Side-chain replacements in a minibinder against Sm D2

The starting design is a 94-residue minibinder that sits against the strands of small nuclear ribonucleoprotein Sm D2 from Schizosaccharomyces pombe. All structures and binding effects here are computed predictions, not measurements.

Target: MADLVDKPRSELSEIELARLEEYEFSAGPLSVLQQAVKNHDQVLINCRNNKKLLARVKAFDRHSNMVLENVKEMWTEKKRTASGKKGKAINKDRFISKMFLRGDGVVLVVRIPSA

Starting design: DDYYERISEELLEKLKKIFEKFKVEPEVPFDYLQQDQSEEEVEKLGRLLLILVISKSQISEEKIKELYEEILEKAESVFVFEFPGFYIIIITFN

Folding the sequences together gives this model.
């Protein structure tokens, strides 16, 4: 099983590719997303533009592209004064009922534990 | 390398003092995904990113607001998320 992880995919048979993908979704980093979909958990996502998304994952793929629902998007804004000093940080948010998130914009995903 | 460790150590010490003041012992989440190719971009966009879990048994709603304000004085940004039984705090440093 672990032996397949170190090989280029071009060297793998169809059967080996299927086993690798099953392993990746069960034991690899993508297991976070699979469990979130299976258990209907929320996830907390930090994006490349430093926006944070609190959402439920409806679907995802091996590239971490995601269809998200009930998204609370959050970010921070700061203004500079005329003297160049940064003003106070203000947290902002908005609600997005459904969105598509490109996987290349994903930095970190945390699955929210169920109580 | 040495510079990163020194900054991280100094920042963690400041946070530790704040957590001790509020008598909380934050935990790191166990279930997370970090993109391998985005590792350099994580350092560029949110250079020091900490995600911490604090049980509601350790801290009151009024005190979590005070904790937020104290961390924000040391950090670039702070977000607090409330869930049943716990808070999740996201801290970004410069």
């Amino acid at each position: 099983m672990a032996d397949l992880v170190d090989k280029p995919r071009s060297e793998l048979s169809e059967i080996e590719l299927a086993r690798l993908e099953e392993y990746e979704f069960s034991a690899g980093p993508l297991s976070v997303l699979q469990q979130a979909v299976k258990n209907h958990d929320q996830v907390l996502i930090n994006c490349r533009n430093n926006k944070k998304l609190l959402a439920r994952v409806k679907a995802f793929d091996r590239h971490s592209n995601m269809v998200l629902e009930n998204v609370k998007e959050m970010w921070t804004e700061k203004k500079r004064t005329a003297s160049g000093k940064k003003g106070k940080a203000i947290n902002k948010d908005r609600f997005i009922s459904k969105m598509f998130l490109r996987g290349d914009g994903v930095v970190l995903v945390v699955r929210i534990p169920s109580a | 390398d040495d510079y990163y460790e020194r900054i991280s150590e100094e920042l963690l010490e400041k946070l530790k003092k704040i957590f001790e003041k509020f008598k909380v012992e934050p935990e790191v989440p166990f279930d997370y995904l970090q993109q391998d190719q985005s590792e350099e971009e994580v350092e560029k966009l949110g250079r020091l990113l900490l995600i911490l879990v604090i049980s509601k048994s350790q801290i009151s709603e009024e005190k979590i607001k005070e904790l937020y304000e104290e961390i924000l004085e040391k950090a670039e940004s702070v977000f607090v998320f409330e869930f049943p039984g716990f808070y999740i705090i996201i801290i970004t440093f410069n």

The binder's first strand and the following loop pair with the target backbone at Val107, Val109 and Arg111. Its third and fourth strands cover target Leu44, Lys52 and Met74. Each design makes replacements in the parent sequence, the best binder so far.

1. In S38Y/L45W, binder Ser38 has no steady partner, while Leu45 rests against target Arg48. Does predicted binding improve? Result: No, it regresses. No reliable pose emerges, so contacts cannot explain the loss.

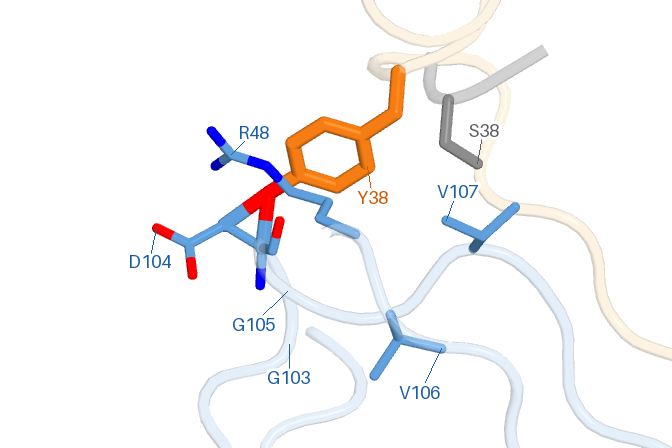
S38Y near target Arg48 and Gly103 to Val107, with the old side chain gray, the new one orange and target residues blue. In every panel, a dashed line is a polar contact in that particular model; some don't hold up in repeat predictions, and the text doesn't count them.

2. E76Q/F83Y alters a glutamate salt-bridged to target Lys78 and Lys86, and a ring against target Leu54 and Ile112. True or false: it should outperform the parent sequence? Result: False, the two tie. Binder Gln76 loses the bridges, while Tyr83 hydrogen-bonds to target Gln42. The effects may cancel, or both may be small.

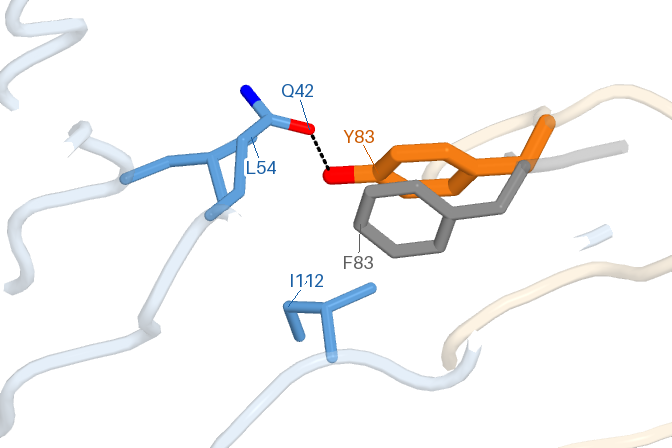
F83Y with target Gln42, Leu54 and Ile112.

3. R47F/I90D replaces a loop arginine lacking steady contacts and a fourth-strand isoleucine touching target Leu44 and Lys52. Keep, cut or indifferent? Result: Keep; predicted binding improves greatly, and this becomes the parent sequence. Binder Phe47 meets target Arg48 and Asn50. Binder Asp90 adds a hydrogen bond to target Asn46 and a salt bridge to Lys52. A carboxylate plausibly suits these polar neighbors, though either replacement could drive the gain.

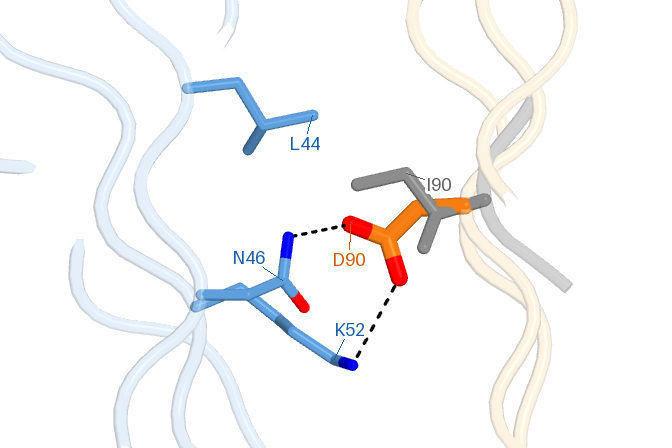
I90D with target Leu44, Asn46 and Lys52.

4. D90Q/T92Y changes that aspartate and a nearby threonine hydrogen-bonded to target Lys52. What is the verdict? Result: Unfavorable, with weaker predicted binding. Both new residues hydrogen-bond to target Asn46 and Lys52, but the salt bridge disappears and the pose shifts. Neutral bonds may substitute poorly for the charge pair, or the tyrosine may be too large.

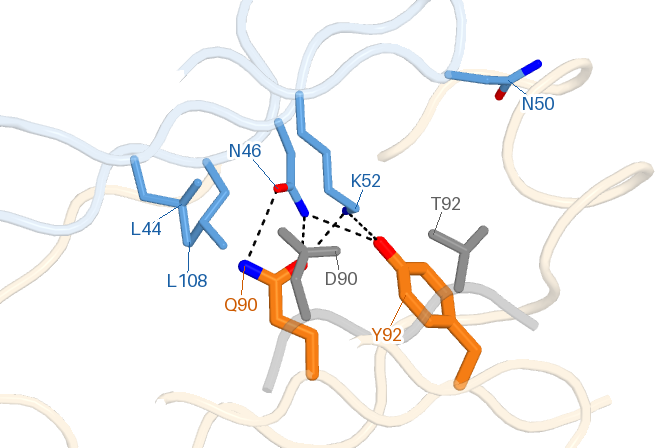
D90Q/T92Y with target Leu44, Asn46 and Lys52.

5. D36Y/I51F changes a loop aspartate with no steady partner and a second-strand isoleucine against target Leu108 and Val110. Can it out-bind the parent sequence? Result: No, it is predicted to fall far short. Binder Tyr36 grazes target Arg48, and binder Phe51 additionally reaches target Leu44 and Asn46. Packing is lost elsewhere, suggesting that added bulk disturbs the fit.

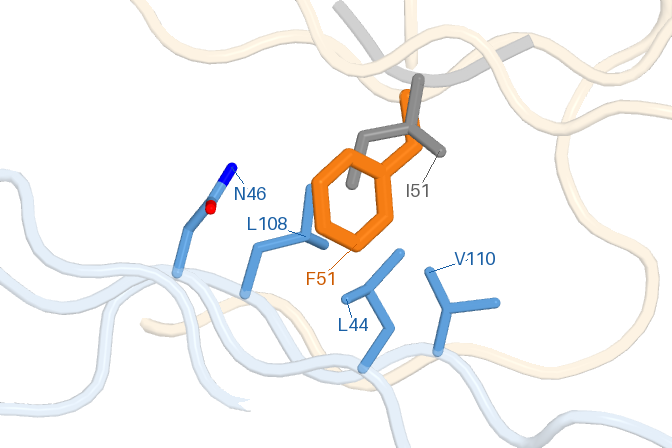
I51F with target Leu44, Asn46, Leu108 and Val110.

6. A75W enlarges a loop alanine that just brushes target Lys78. Is this an improvement? Result: No, a predicted regression. The tryptophan finds no lasting partner, and binder Leu72 loses target Ala89. Accommodating the ring may unsettle its neighbors.

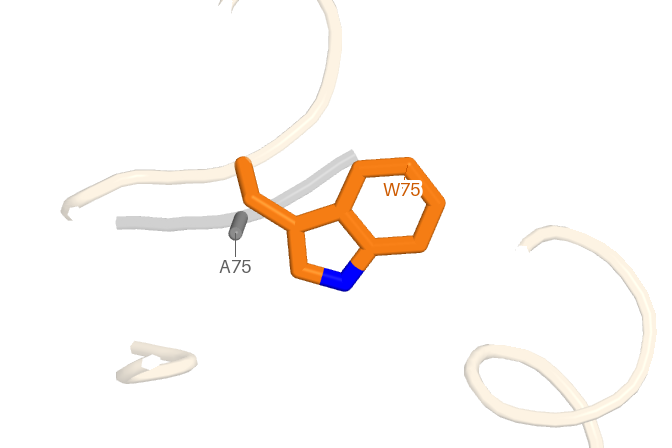
A75W, with no target residue close enough to draw.

7. Q35N shortens a loop glutamine that hydrogen-bonds to target Ser64 and pairs backbones with Val107. True or false: this design should beat the parent sequence? Result: False, a tie is predicted. The backbone bond survives, while the bond to target Ser64 is lost and so appears dispensable.

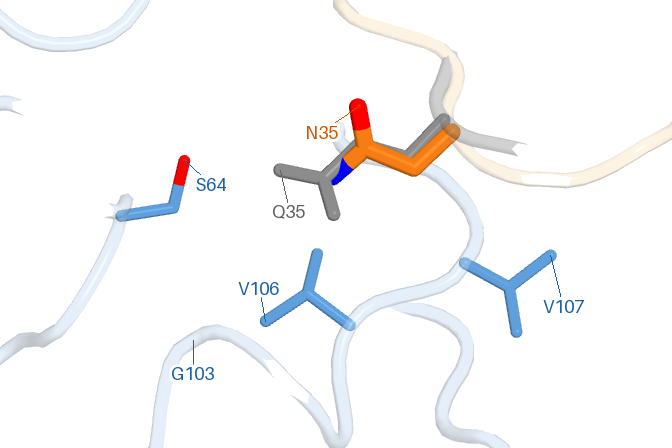
Q35N with target Ser64, Gly103, Val106 and Val107.

8. D31E/Y32D alters the first strand, where the aspartate salt-bridges target Arg111 and the tyrosine covers Leu108 and Val110. Keep, cut or indifferent? Result: Cut; modelled binding is probably worse. Binder Glu31 loses the bridge and approaches target Glu22, while binder Asp32 lies against the tyrosine's hydrophobic partners. Charge repulsion and a poorly solvated carboxylate could both contribute.

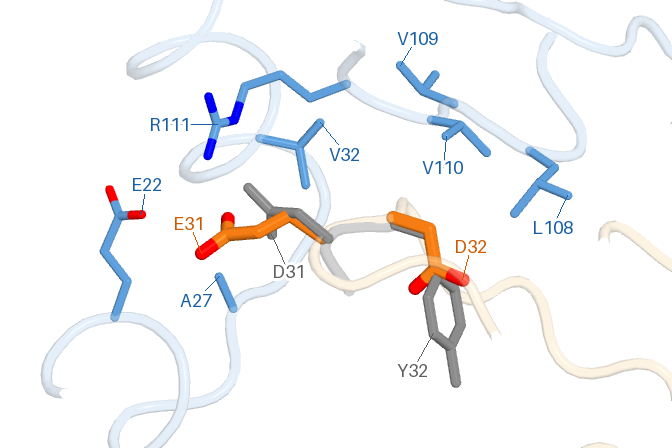
D31E/Y32D near target Glu22, Leu108, Val110 and Arg111, with the old binder overlaid on the new pose.

9. I51V/Y68R trims the isoleucine on target Leu108 and Val110 and replaces a helix tyrosine that skims target Asn91. What is the verdict? Result: Favorable, with stronger predicted binding, and both replacements carry forward. Each keeps the same partners, while binder Phe79 gains target Thr76. Valine might allow closer seating, but the contacts do not single out either replacement.

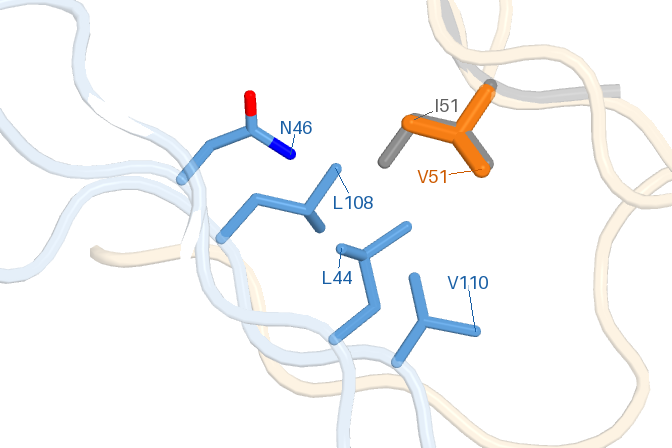
I51V with target Leu44, Asn46, Leu108 and Val110.

10. L33V/F47R shortens a first-strand leucine nestled among target Pro29, Val32, Leu33 and Val109, and removes the ring beside target Arg48 and Asn50. Can it out-bind the parent sequence? Result: No, the prediction is a tie. The valine retains target Val32 and Val109, and the arginine retains Asn50. This hints that I90D mattered more than R47F in design 3.

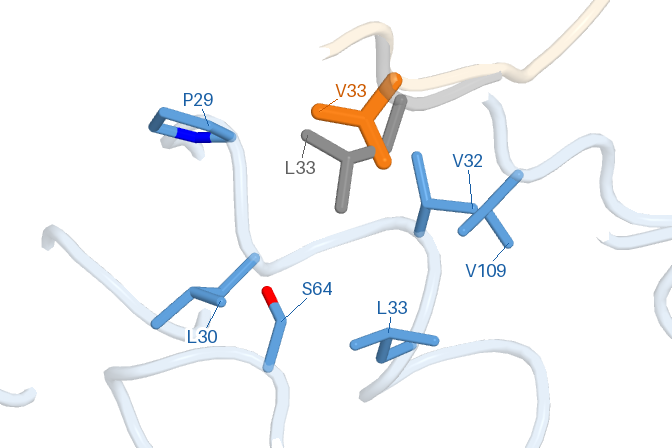
L33V with target Pro29, Val32, Leu33 and Val109.

11. F30Y adds a hydroxyl to a loop ring that scarcely reaches target Arg111. Does predicted binding improve? Result: No, it regresses. The tyrosine holds no steady contact, and so small a change in contacts leaves the loss unexplained.

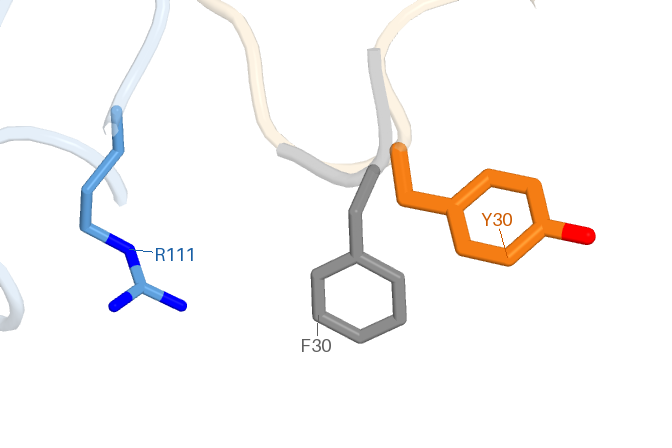
F30Y with target Arg111.

12. D36M replaces the loop aspartate that lacks a steady partner. True or false: it should outperform the parent sequence? Result: True, by a slight predicted margin, and it carries forward. The methionine lies against target Val107, which presumably suits a flexible nonpolar chain better than a charge.

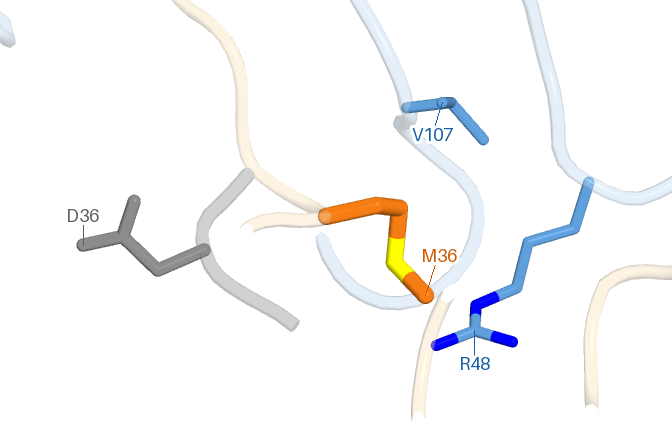
D36M near target Arg48 and Val107, with the old binder overlaid on the new pose.

13. D31Y replaces the aspartate that touches target Val32 and salt-bridges Arg111. Keep, cut or indifferent? Result: Indifferent; predicted binding is flat. The tyrosine preserves the backbone bond to target Arg111 and leans on that residue and Pro113. Packing may offset the missing bridge.

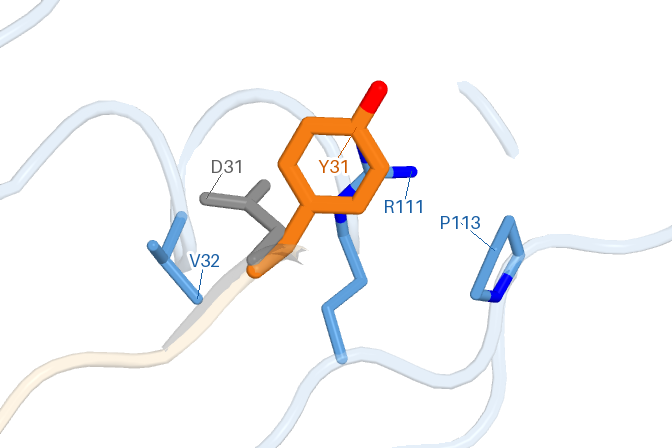
D31Y with target Val32, Arg111 and Pro113.

14. L33I/F83Y changes the leucine paired with target Val109 and the ring on target Leu54 and Ile112. What is the verdict? Result: Indifferent, with no real change predicted. Binder Ile33 now faces target Leu108 and Val110, and binder Tyr32 takes over the backbone bond to target Arg111, suggesting a tolerated slip in strand register. Binder Tyr83 again bonds to target Gln42.

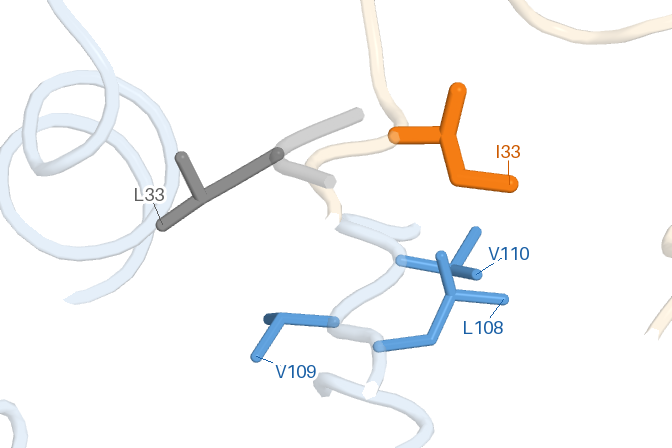
L33I near target Leu108, Val109 and Val110, with the old binder overlaid on the new pose.

15. Q34V/Q35F replaces adjacent glutamines, the first on target Leu108, the second on target Ser64, Val106 and Val107. Can it out-bind the parent sequence? Result: No, it is expected to tie. The valine makes only glancing contact, while the phenylalanine keeps its predecessor's partners and backbone bond, which may be enough.

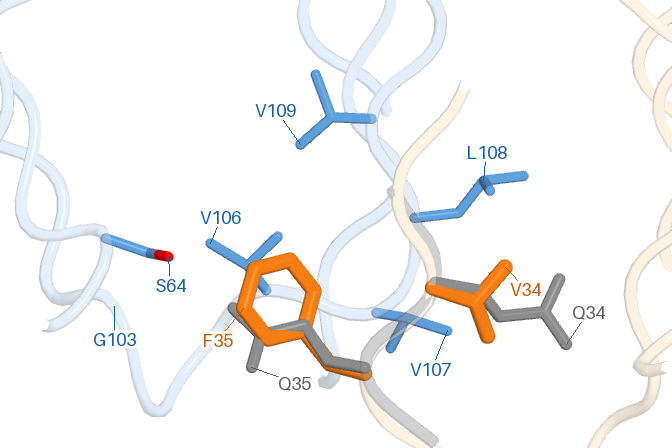
Q34V/Q35F with target Ser64, Val106, Val107 and Leu108.

16. F83V shrinks the third-strand residue spanning target Leu54 and Ile112. Is this an improvement? Result: No, a predicted regression. The valine reaches target Ile112 alone and is probably too short to cover this patch.

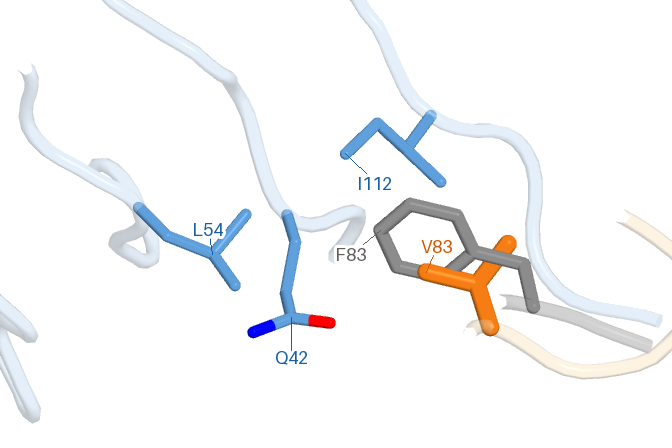
F83V with target Gln42, Leu54 and Ile112.

17. Q35F alone replaces the glutamine bonded to target Ser64 and Val107. True or false: it should beat the parent sequence? Result: False, predicted binding is far weaker. The phenylalanine has no stable contact, and binder Asp31 loses its backbone bond to target Arg111, suggesting disrupted strand pairing. Given design 15, tolerance for this ring apparently depends on binder position 34.

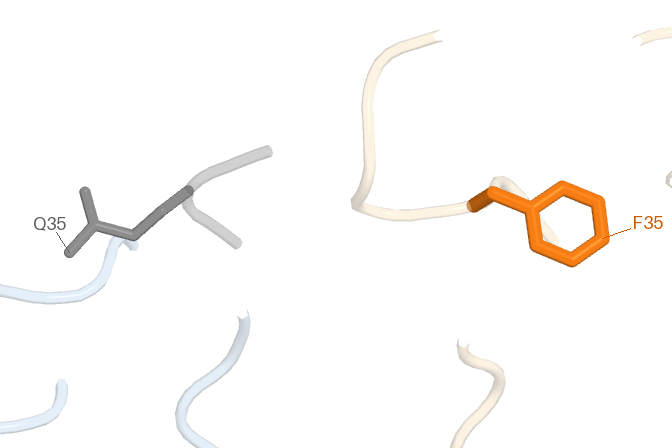
Q35F, with the old binder overlaid on the new pose and no target residue close enough to draw.

18. F81L replaces a third-strand ring lying on target Leu44, Leu54 and Met74. Keep, cut or indifferent? Result: Keep; predicted binding improves slightly, giving a new parent sequence. The leucine retains target Leu44 and Met74, and binder Glu69 gains a salt bridge to target Lys88. The smaller side chain may let the binder settle more comfortably.

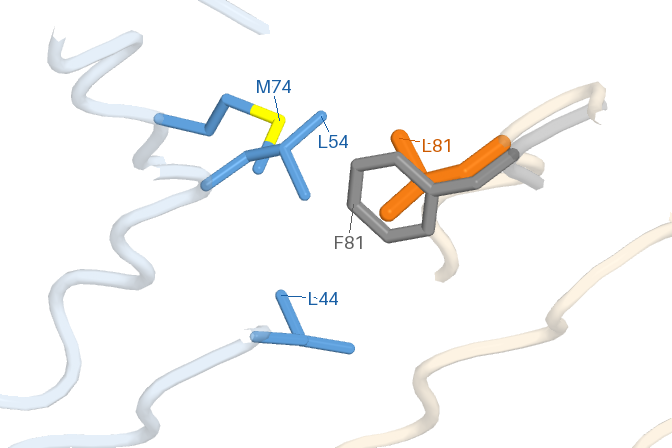
F81L with target Leu44, Leu54 and Met74.

19. D31Q/Q34M changes the aspartate salt-bridged to target Arg111 and the glutamine on target Leu108. What is the verdict? Result: Indifferent; predicted binding hardly moves. Binder Gln31 hydrogen-bonds to target Ser31 and Arg111, perhaps compensating for the bridge, while the methionine stays on target Leu108.

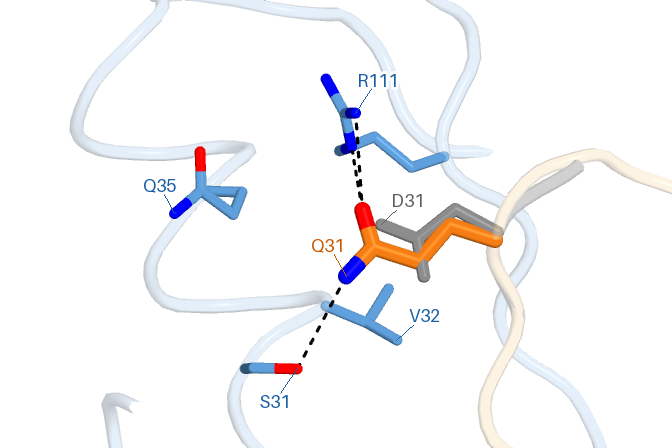
D31Q with target Ser31, Val32, Gln35 and Arg111.

The best overall is design 18, carrying D36M/R47F/I51V/Y68R/F81L/I90D. It is predicted to bind far better than the start, with a confidently modelled interface.

Final design: DDYYERISEELLEKLKKIFEKFKVEPEVPFDYLQQMQSEEEVEKLGFLLLVLVISKSQISEEKIKELREEILEKAESVFVLEFPGFYIIDITFN

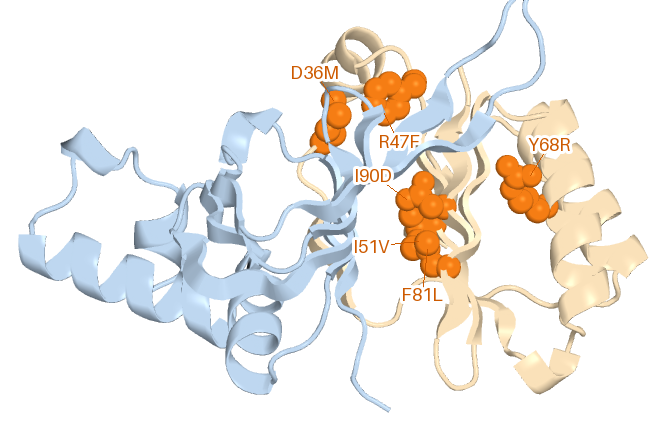
The final complex, with the target pale blue, the binder pale orange and side chains that differ from the start as orange spheres.

What, then, does this target want? The predictions favor backbone pairing from binder positions 31, 33 and 35 to target Arg111, Val109 and Val107. Position 31 accepts aspartate, tyrosine or glutamine, position 33 an aliphatic side chain, and position 35 either amide. Nearby, methionine is slightly preferred to aspartate at binder position 36.

Across the sheet, they favor binder Tyr32 and Val51 over target Leu108 and Val110, and binder Phe79 and Leu81 around target Met74, with an aromatic ring at position 83. Target Asn46 and Lys52 appear best served by binder Asp90, supported by Thr92. The evidence for positions 32, 33, 51, 90 and 92 comes from paired replacements, and that for 79 from contacts alone.

The predictions discourage tyrosine at binder position 30, tryptophan at 75, valine at 83, and phenylalanine at 35 beside Gln34. They also disfavor the bulkier pairs S38Y/L45W, D36Y/I51F and D90Q/T92Y, and probably the acidic pair D31E/Y32D.